# Nanobody Mutations at the Interface with a RelE/ParE Family Toxin

The target is a type II toxin-antitoxin system RelE/ParE family toxin from Streptomyces: MNDQQAPDPEWAWEYGAEPDWVVGDLPKEGRAAAEEVARELVVLASLGQDPGEGADVTNPQGLRVIAIGSLMVWYQVIDYRKRVYVQRVTWLG

The starting nanobody, numbered sequentially along its chain, is: QVQLQESGGGLVQPGGSLRLSCAASGTTVSSYLMGWYRQAPGKERELVASIFSGGFTYYAESVEGRFTISRDNVKNTLYLQMNSLKPEDTAMYYCRDYKNKSWGQGTQVTVSS

The predicted pose of the binder on its target:
């Protein structure tokens, strides 16, 4: 049984700037973790869900943040482009 | 080859609690995004809760504060703890493995006096 919640295959993620500027200072494990978070955010975004905090509700395309373990990821969900843009990543561990 | 088996549903009074389980084989519950969905009669299946590979949890607004998603990597099982149940939570609940695009068969939750 297929459902109405299937991911939209046009959704994807990108770095919002040159990858080396966003994640170049992270160890391999940190970069791999950030990119896995990005892929998981794409799945939720394609279903109309955005788990992050931040951004004024009057600007729904604003910057969001999600913290998982040693990682903080700042991102934007741009619905009309069907993209999640990863703008900043901090590795705390 | 992936199998997801939900259990733990049943009939419960408003205000009650249930814990749903999703036993997985052919996949690892901690390796990728997993979720719980529900579908009430005449309605579309909707996302209830998700858990990221890194452990971050996300909930539909209608259940936040009442439901808790978790997993046990040793038992390879995903859980949904449902507290303060309401009649509108009545639905068939499904486990979702996003990596393999797999669903379980569902477990019925009925909240009624």
């Amino acid at each position: 049984m297929n459902d109405q919640q299937a991911p939209d295959p046009e959704w994807a993620w990108e770095y919002g700037a040159e990858p080396d500027w966003v994640v170049g200072d992270l160890p391999k494990e940190g970069r791999a973790a950030a990119e896995e978070v990005a892929r998981e955010l794409v799945v939720l975004a394609s279903l109309g869900q955005d788990p992050g905090e931040g951004a004024d509700v009057t600007n729904p395309q604003g910057l969001r943040v999600i913290a998982i373990g040693s990682l903080m990821v700042w991102y934007q969900v741009i619905d009309y482009r069907k993209r999640v843009y990863v703008q900043r990543v901090t590795w705390l561990g | 080859q992936v199998q997801l088996q939900e259990s733990g549903g049943g009939l419960v009074q408003p205000g009650g609690s249930l814990r749903l389980s999703c036993a997985a084989s052919g996949t690892t519950v901690s390796s990728y995004l997993m979720g719980w969905y529900r579908q009430a009669p005449g309605k579309e299946r909707e996302l209830v809760a998700s858990i990221f590979s890194g452990g971050f949890t996300y909930y539909a607004e209608s259940v936040e504060g009442r439901f808790t998603i978790s997993r046990d990597n040793v038992k390879n099982t995903l859980y949904l703890q449902m507290n303060s149940l309401k009649p509108e939570d009545t639905a068939m609940y499904y486990c979702r493995d996003y990596k393999n695009k797999s669903w379980g068969q569902g477990t019925q939750v009925t909240v009624s006096s």

Every structure and effect described here comes from a computed model of the interface rather than from measurement.

(1) The first candidate, L33W, is a poorer predicted binder than its parent, the starting design. Leu33 in CDR1 lies against the target's helical residues Glu40, Val43 and Leu44, and its backbone hydrogen-bonds to Glu40. Tryptophan yields no reliable binding arrangement, perhaps because its indole is too bulky for this spot.

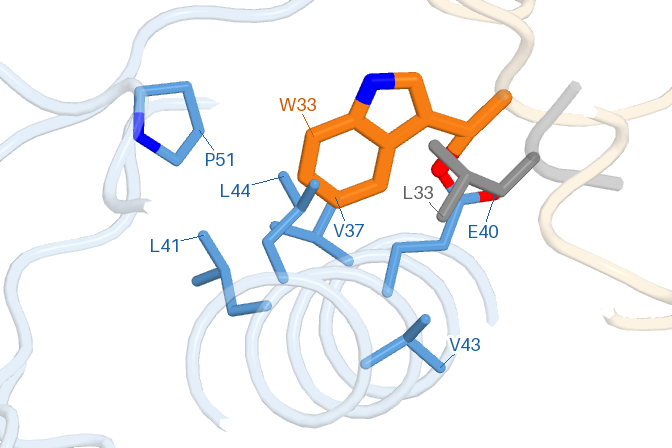
L33W near target Glu40, Val43 and Leu44, with the old side chain gray, the new one orange and target residues blue. Throughout, dashed lines are the polar contacts of just the one model drawn; the text counts only contacts that most of the models share.

(2) With Y58K, the modelled interface deteriorates. Tyr58 in CDR2 rests along the target loop of Gln49, Asp50 and Pro51 and hydrogen-bonds to Gln49. The lysine variant cannot be placed with confidence, which suggests that a positive charge near Asp50 is no substitute for the ring.

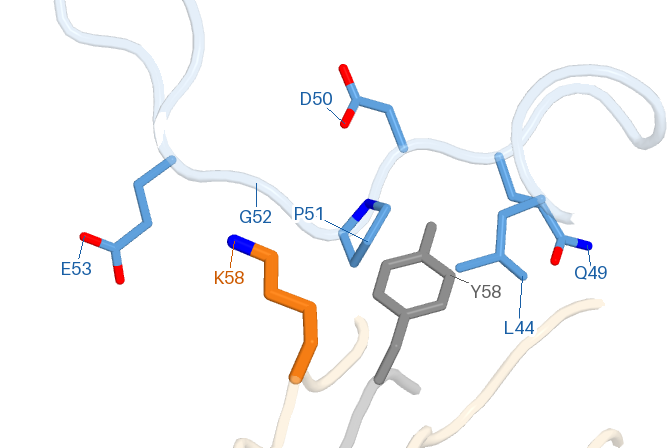
Y58K beside target Gln49, Asp50 and Pro51.

(3) Y58M also comes out behind in the prediction. Methionine is hydrophobic, but it has neither the flat face nor the hydroxyl that tyrosine offers the same loop. The complex again becomes uncertain, so hydrophobicity alone appears insufficient.

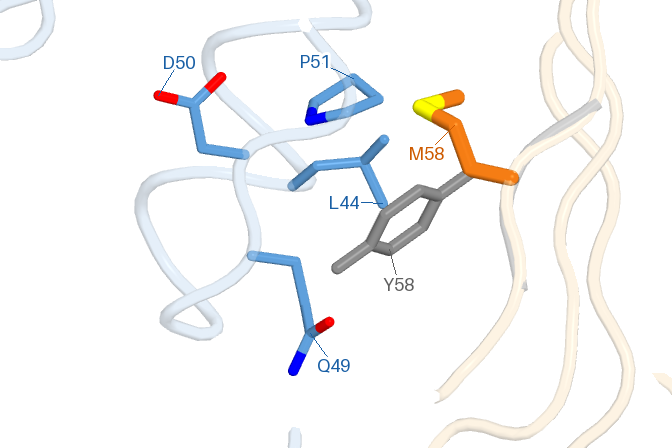
Y58M, overlaid on the parent's pose, with target Leu44, Gln49, Asp50 and Pro51.

(4) S31P is expected to reduce affinity. Ser31 in CDR1 only grazes target Glu36, so its contacts do little to explain why the variant lacks a dependable pose. Proline restricts the backbone and may distort the loop that presents Leu33.

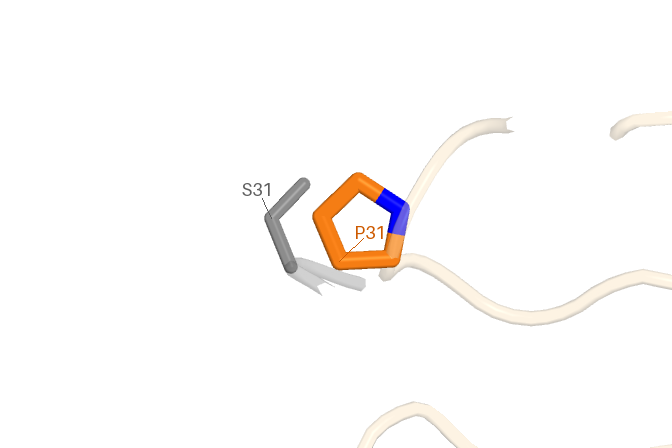
S31P, with no target residue close enough to be drawn.

(5) The modelled interface deteriorates with S50D. Ser50 in CDR2 makes marginal contact with target Leu44, and the aspartate variant has no well-defined placement. A charge beside this hydrophobic residue could be costly to shield from water.

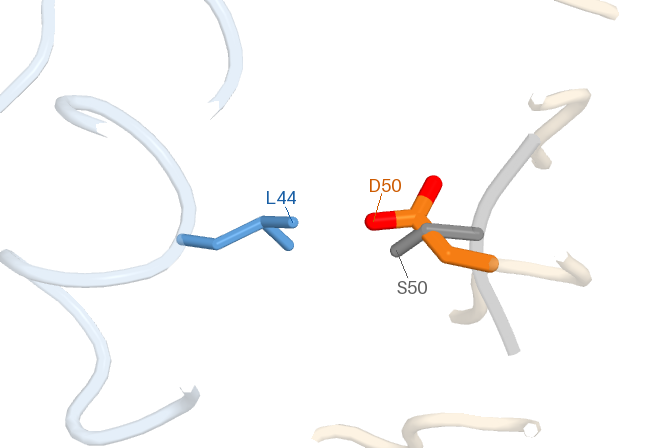
S50D next to target Leu44.

(6) Y32T comes out ahead in the prediction and becomes the parent. Tyr32 in CDR1 leans on target Glu36 and Glu40, whereas threonine just brushes Glu40. Elsewhere, the binder's Arg96 gains a hydrogen bond to the backbone of target Gln5, and its Tyr98 reaches target Leu44 and Leu47, although Leu33 loses its backbone bond to Glu40. Removing the ring may let the nanobody settle differently against the helix.

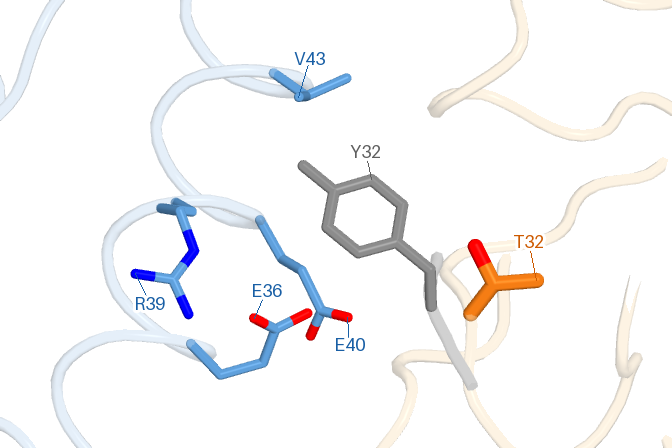
Y32T with target Glu36, Arg39, Glu40 and Val43.

(7) Y58Q is a much poorer predicted binder. In the new parent, Tyr58 lies against target Gln49 and Pro51, and replacing it leaves the binding arrangement unresolved. Glutamine can form hydrogen bonds but probably cannot reproduce the fit of an aromatic ring against proline.

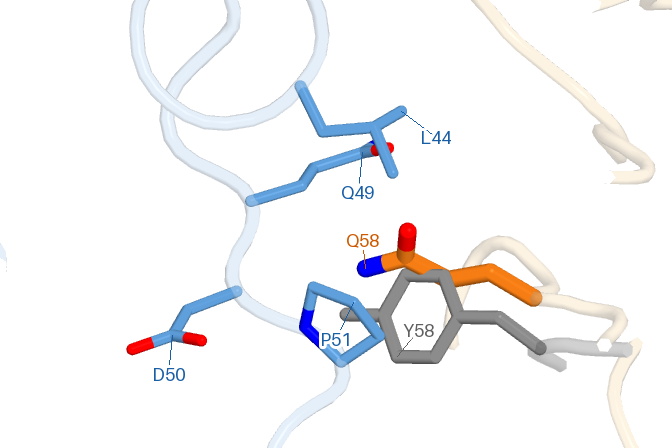
Y58Q alongside target Gln49, Asp50 and Pro51.

(8) F56I is expected to reduce affinity sharply. Phe56 in CDR2 covers Ile66 and Ile68 on a target strand. Isoleucine keeps the nonpolar character, yet gives no trustworthy complex. Its shorter, branched side chain may be unable to span both residues.

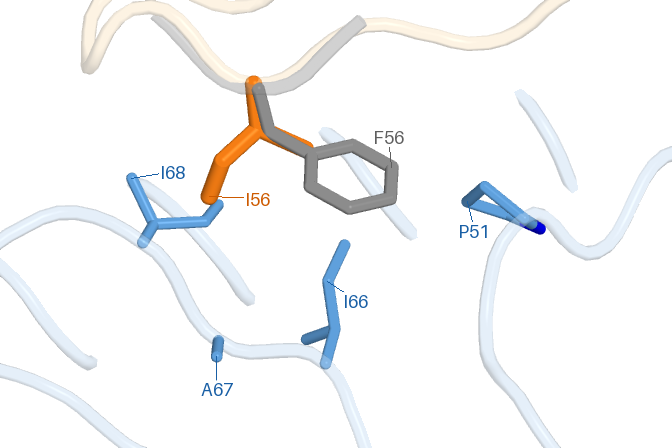
F56I, superimposed on the parent's pose, with target Pro51, Ile66, Ala67 and Ile68.

(9) With R96A, the modelled interface deteriorates markedly. Alanine cannot make the hydrogen bond from Arg96 in CDR3 to the backbone of target Gln5, and no convincing pose remains. The arginine may help hold the target's N-terminal segment, or it may support the shape of CDR3 itself.

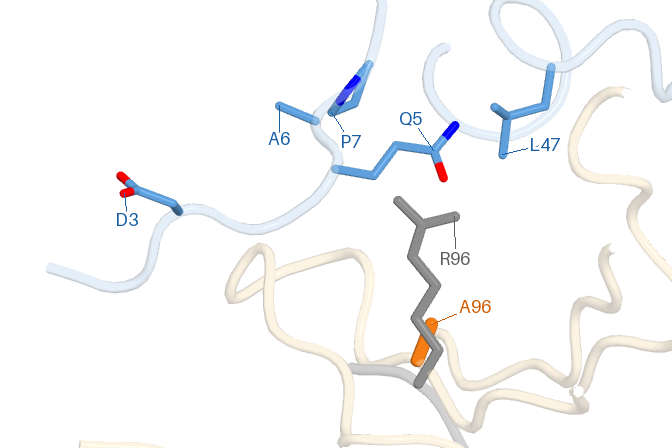
R96A near target Asp3, Gln5, Ala6 and Pro7.

(10) S50M falls far behind in the prediction. Methionine might seem a better partner for target Leu44 than the lightly touching serine, but the variant cannot be positioned reliably. Since aspartate also fares poorly, limited room at this binder position is a plausible common cause.

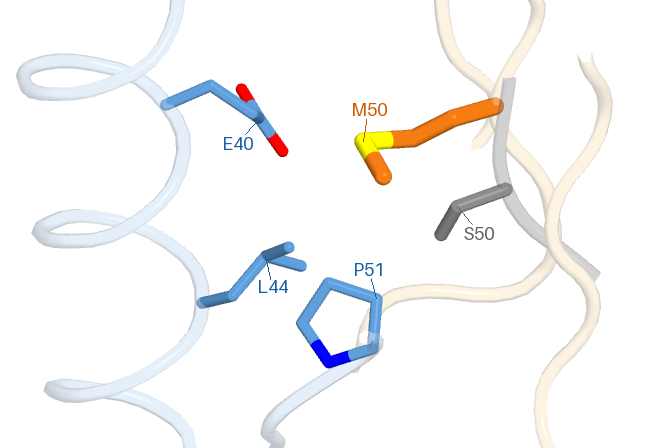
S50M with target Glu40, Leu44 and Pro51.

(11) Y98A gives a far poorer predicted binder. Tyr98 in CDR3 sits on a hydrophobic patch of the target helix formed by Val43, Leu44 and Leu47. With alanine the pose becomes uncertain, presumably because a methyl group leaves too much of this patch uncovered.

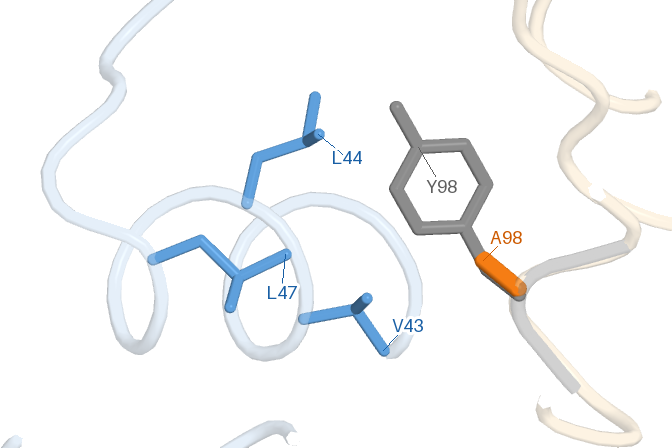
Y98A, placed on the parent's pose, facing target Val43, Leu44 and Leu47.

(12) G54R is expected to enhance affinity and is carried forward with Y32T. Gly54 in CDR2 scarcely meets target Ile68, whereas arginine extends to lie against Ala33 and form a salt bridge with Glu36. The binder's Ser53 also gains a hydrogen bond to Glu36, while its Phe52 loses contact with Ile68. A long, positive side chain appears to suit this acidic stretch of helix.

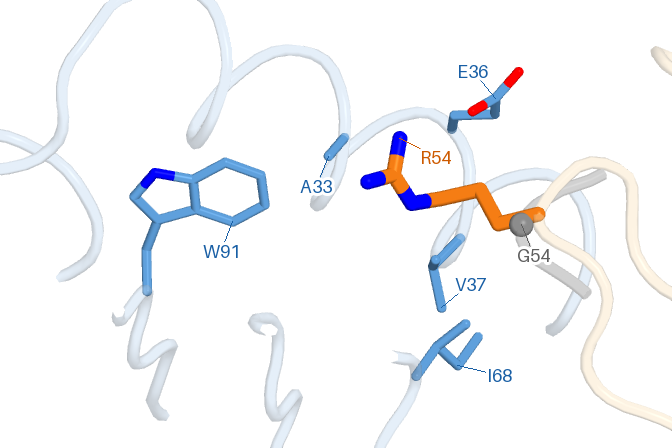
G54R among target Ala33, Glu36, Val37, Ile68 and Trp91.

(13) The modelled interface deteriorates greatly with S53Y. Ser53 in CDR2 hydrogen-bonds to target Glu36 and Glu40, and its backbone makes a further bond to Glu40. Tyrosine retains a hydroxyl but holds it much farther out, and the variant has no secure placement. The ring probably prevents the close approach these bonds require.

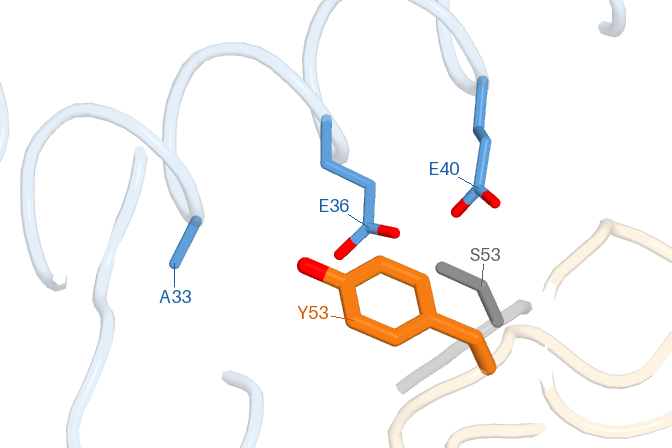
S53Y, laid over the parent's pose, with target Ala33, Glu36 and Glu40.

(14) Y58E comes out behind in the prediction. Glutamate still touches target Pro51, but loses both the packing and the hydrogen bond that tyrosine makes with Gln49. Positive, negative, polar and nonpolar replacements all trail tyrosine, pointing to its combination of ring and hydroxyl as the useful feature.

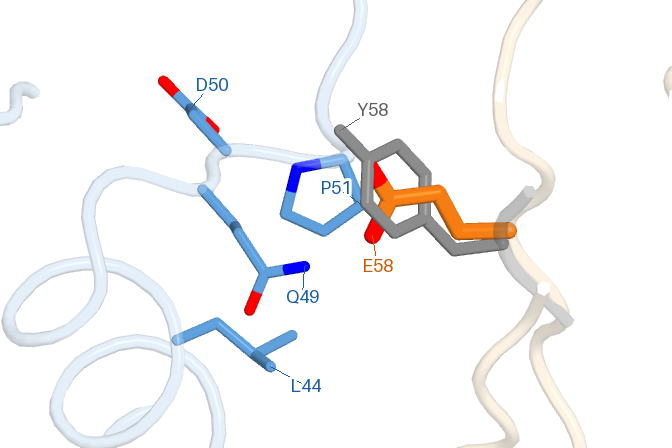
Y58E by target Gln49, Asp50 and Pro51.

(15) With Y98L the modelled interface improves, and this candidate becomes the parent. Leucine touches target Val43, Leu44 and Leu47 more lightly than tyrosine does, so the contacts do not explain the gain. Taken with the alanine result, it suggests that the position needs some hydrophobic bulk but not an aromatic ring.

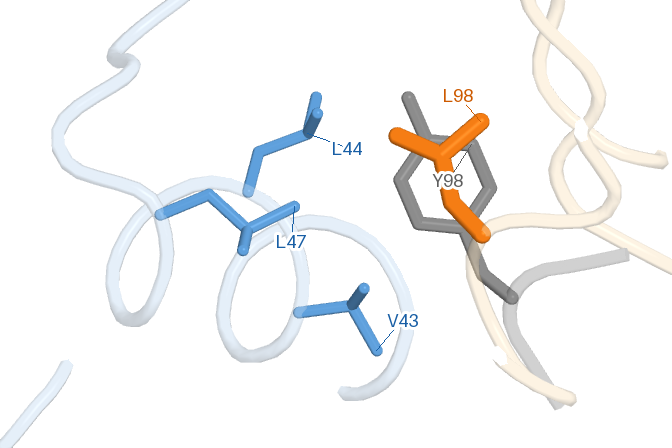
Y98L opposite target Val43, Leu44 and Leu47.

(16) F52H is expected to reduce affinity substantially. Phe52 in CDR2 nestles among target Glu40, Leu41, Leu44, Pro51 and Ile66, where helix, loop and strand meet. No credible pose emerges with histidine, whose smaller, polar ring is likely a poor match for this mostly hydrophobic site.

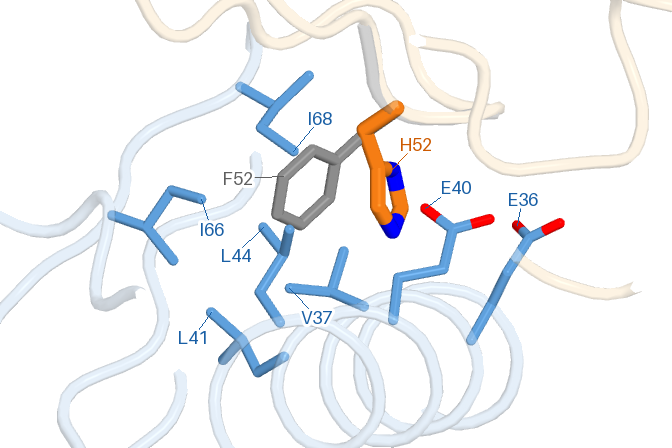
F52H, set onto the parent's pose, with target Glu40, Leu41, Leu44, Ile66 and Ile68.

The best design, Y32T+G54R+Y98L, is a far better predicted binder than the starting nanobody, although confidence in its modelled interface is only moderate. Its sequence is: QVQLQESGGGLVQPGGSLRLSCAASGTTVSSTLMGWYRQAPGKERELVASIFSRGFTYYAESVEGRFTISRDNVKNTLYLQMNSLKPEDTAMYYCRDLKNKSWGQGTQVTVSS

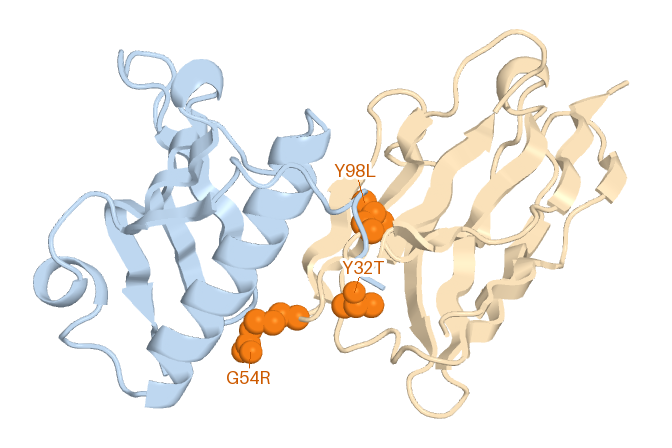
The final complex, with the target pale blue, the binder pale orange and the side chains changed by Y32T+G54R+Y98L as orange spheres.

On this target, the predictions favor an interface carried mainly by CDR2. The binder's Phe52 occupies the site around target Leu41, Leu44, Pro51 and Ile66, Phe56 covers Ile66 and Ile68, and Tyr58 engages Gln49 and Pro51; all three are best left as they are among the options tried. Target Glu36 and Glu40 call for a small hydrogen-bond donor at binder position 53. Arginine is preferred to glycine at 54, though in the final model it rests on target Ala33 and Ile68 without the earlier salt bridge.

Along the target helix, the predictions favor medium-sized hydrophobic side chains at binder positions 33 and 98, and threonine over tyrosine at 32. The binder's Arg96 is worth retaining, even though its bond to target Gln5 is not seen in the final model. They disfavor extra bulk at binder positions 33, 50 and 53, proline at 31, a polar ring at 52, loss of the aromatic ring at 56 or 58, and truncation to alanine at 96 or 98.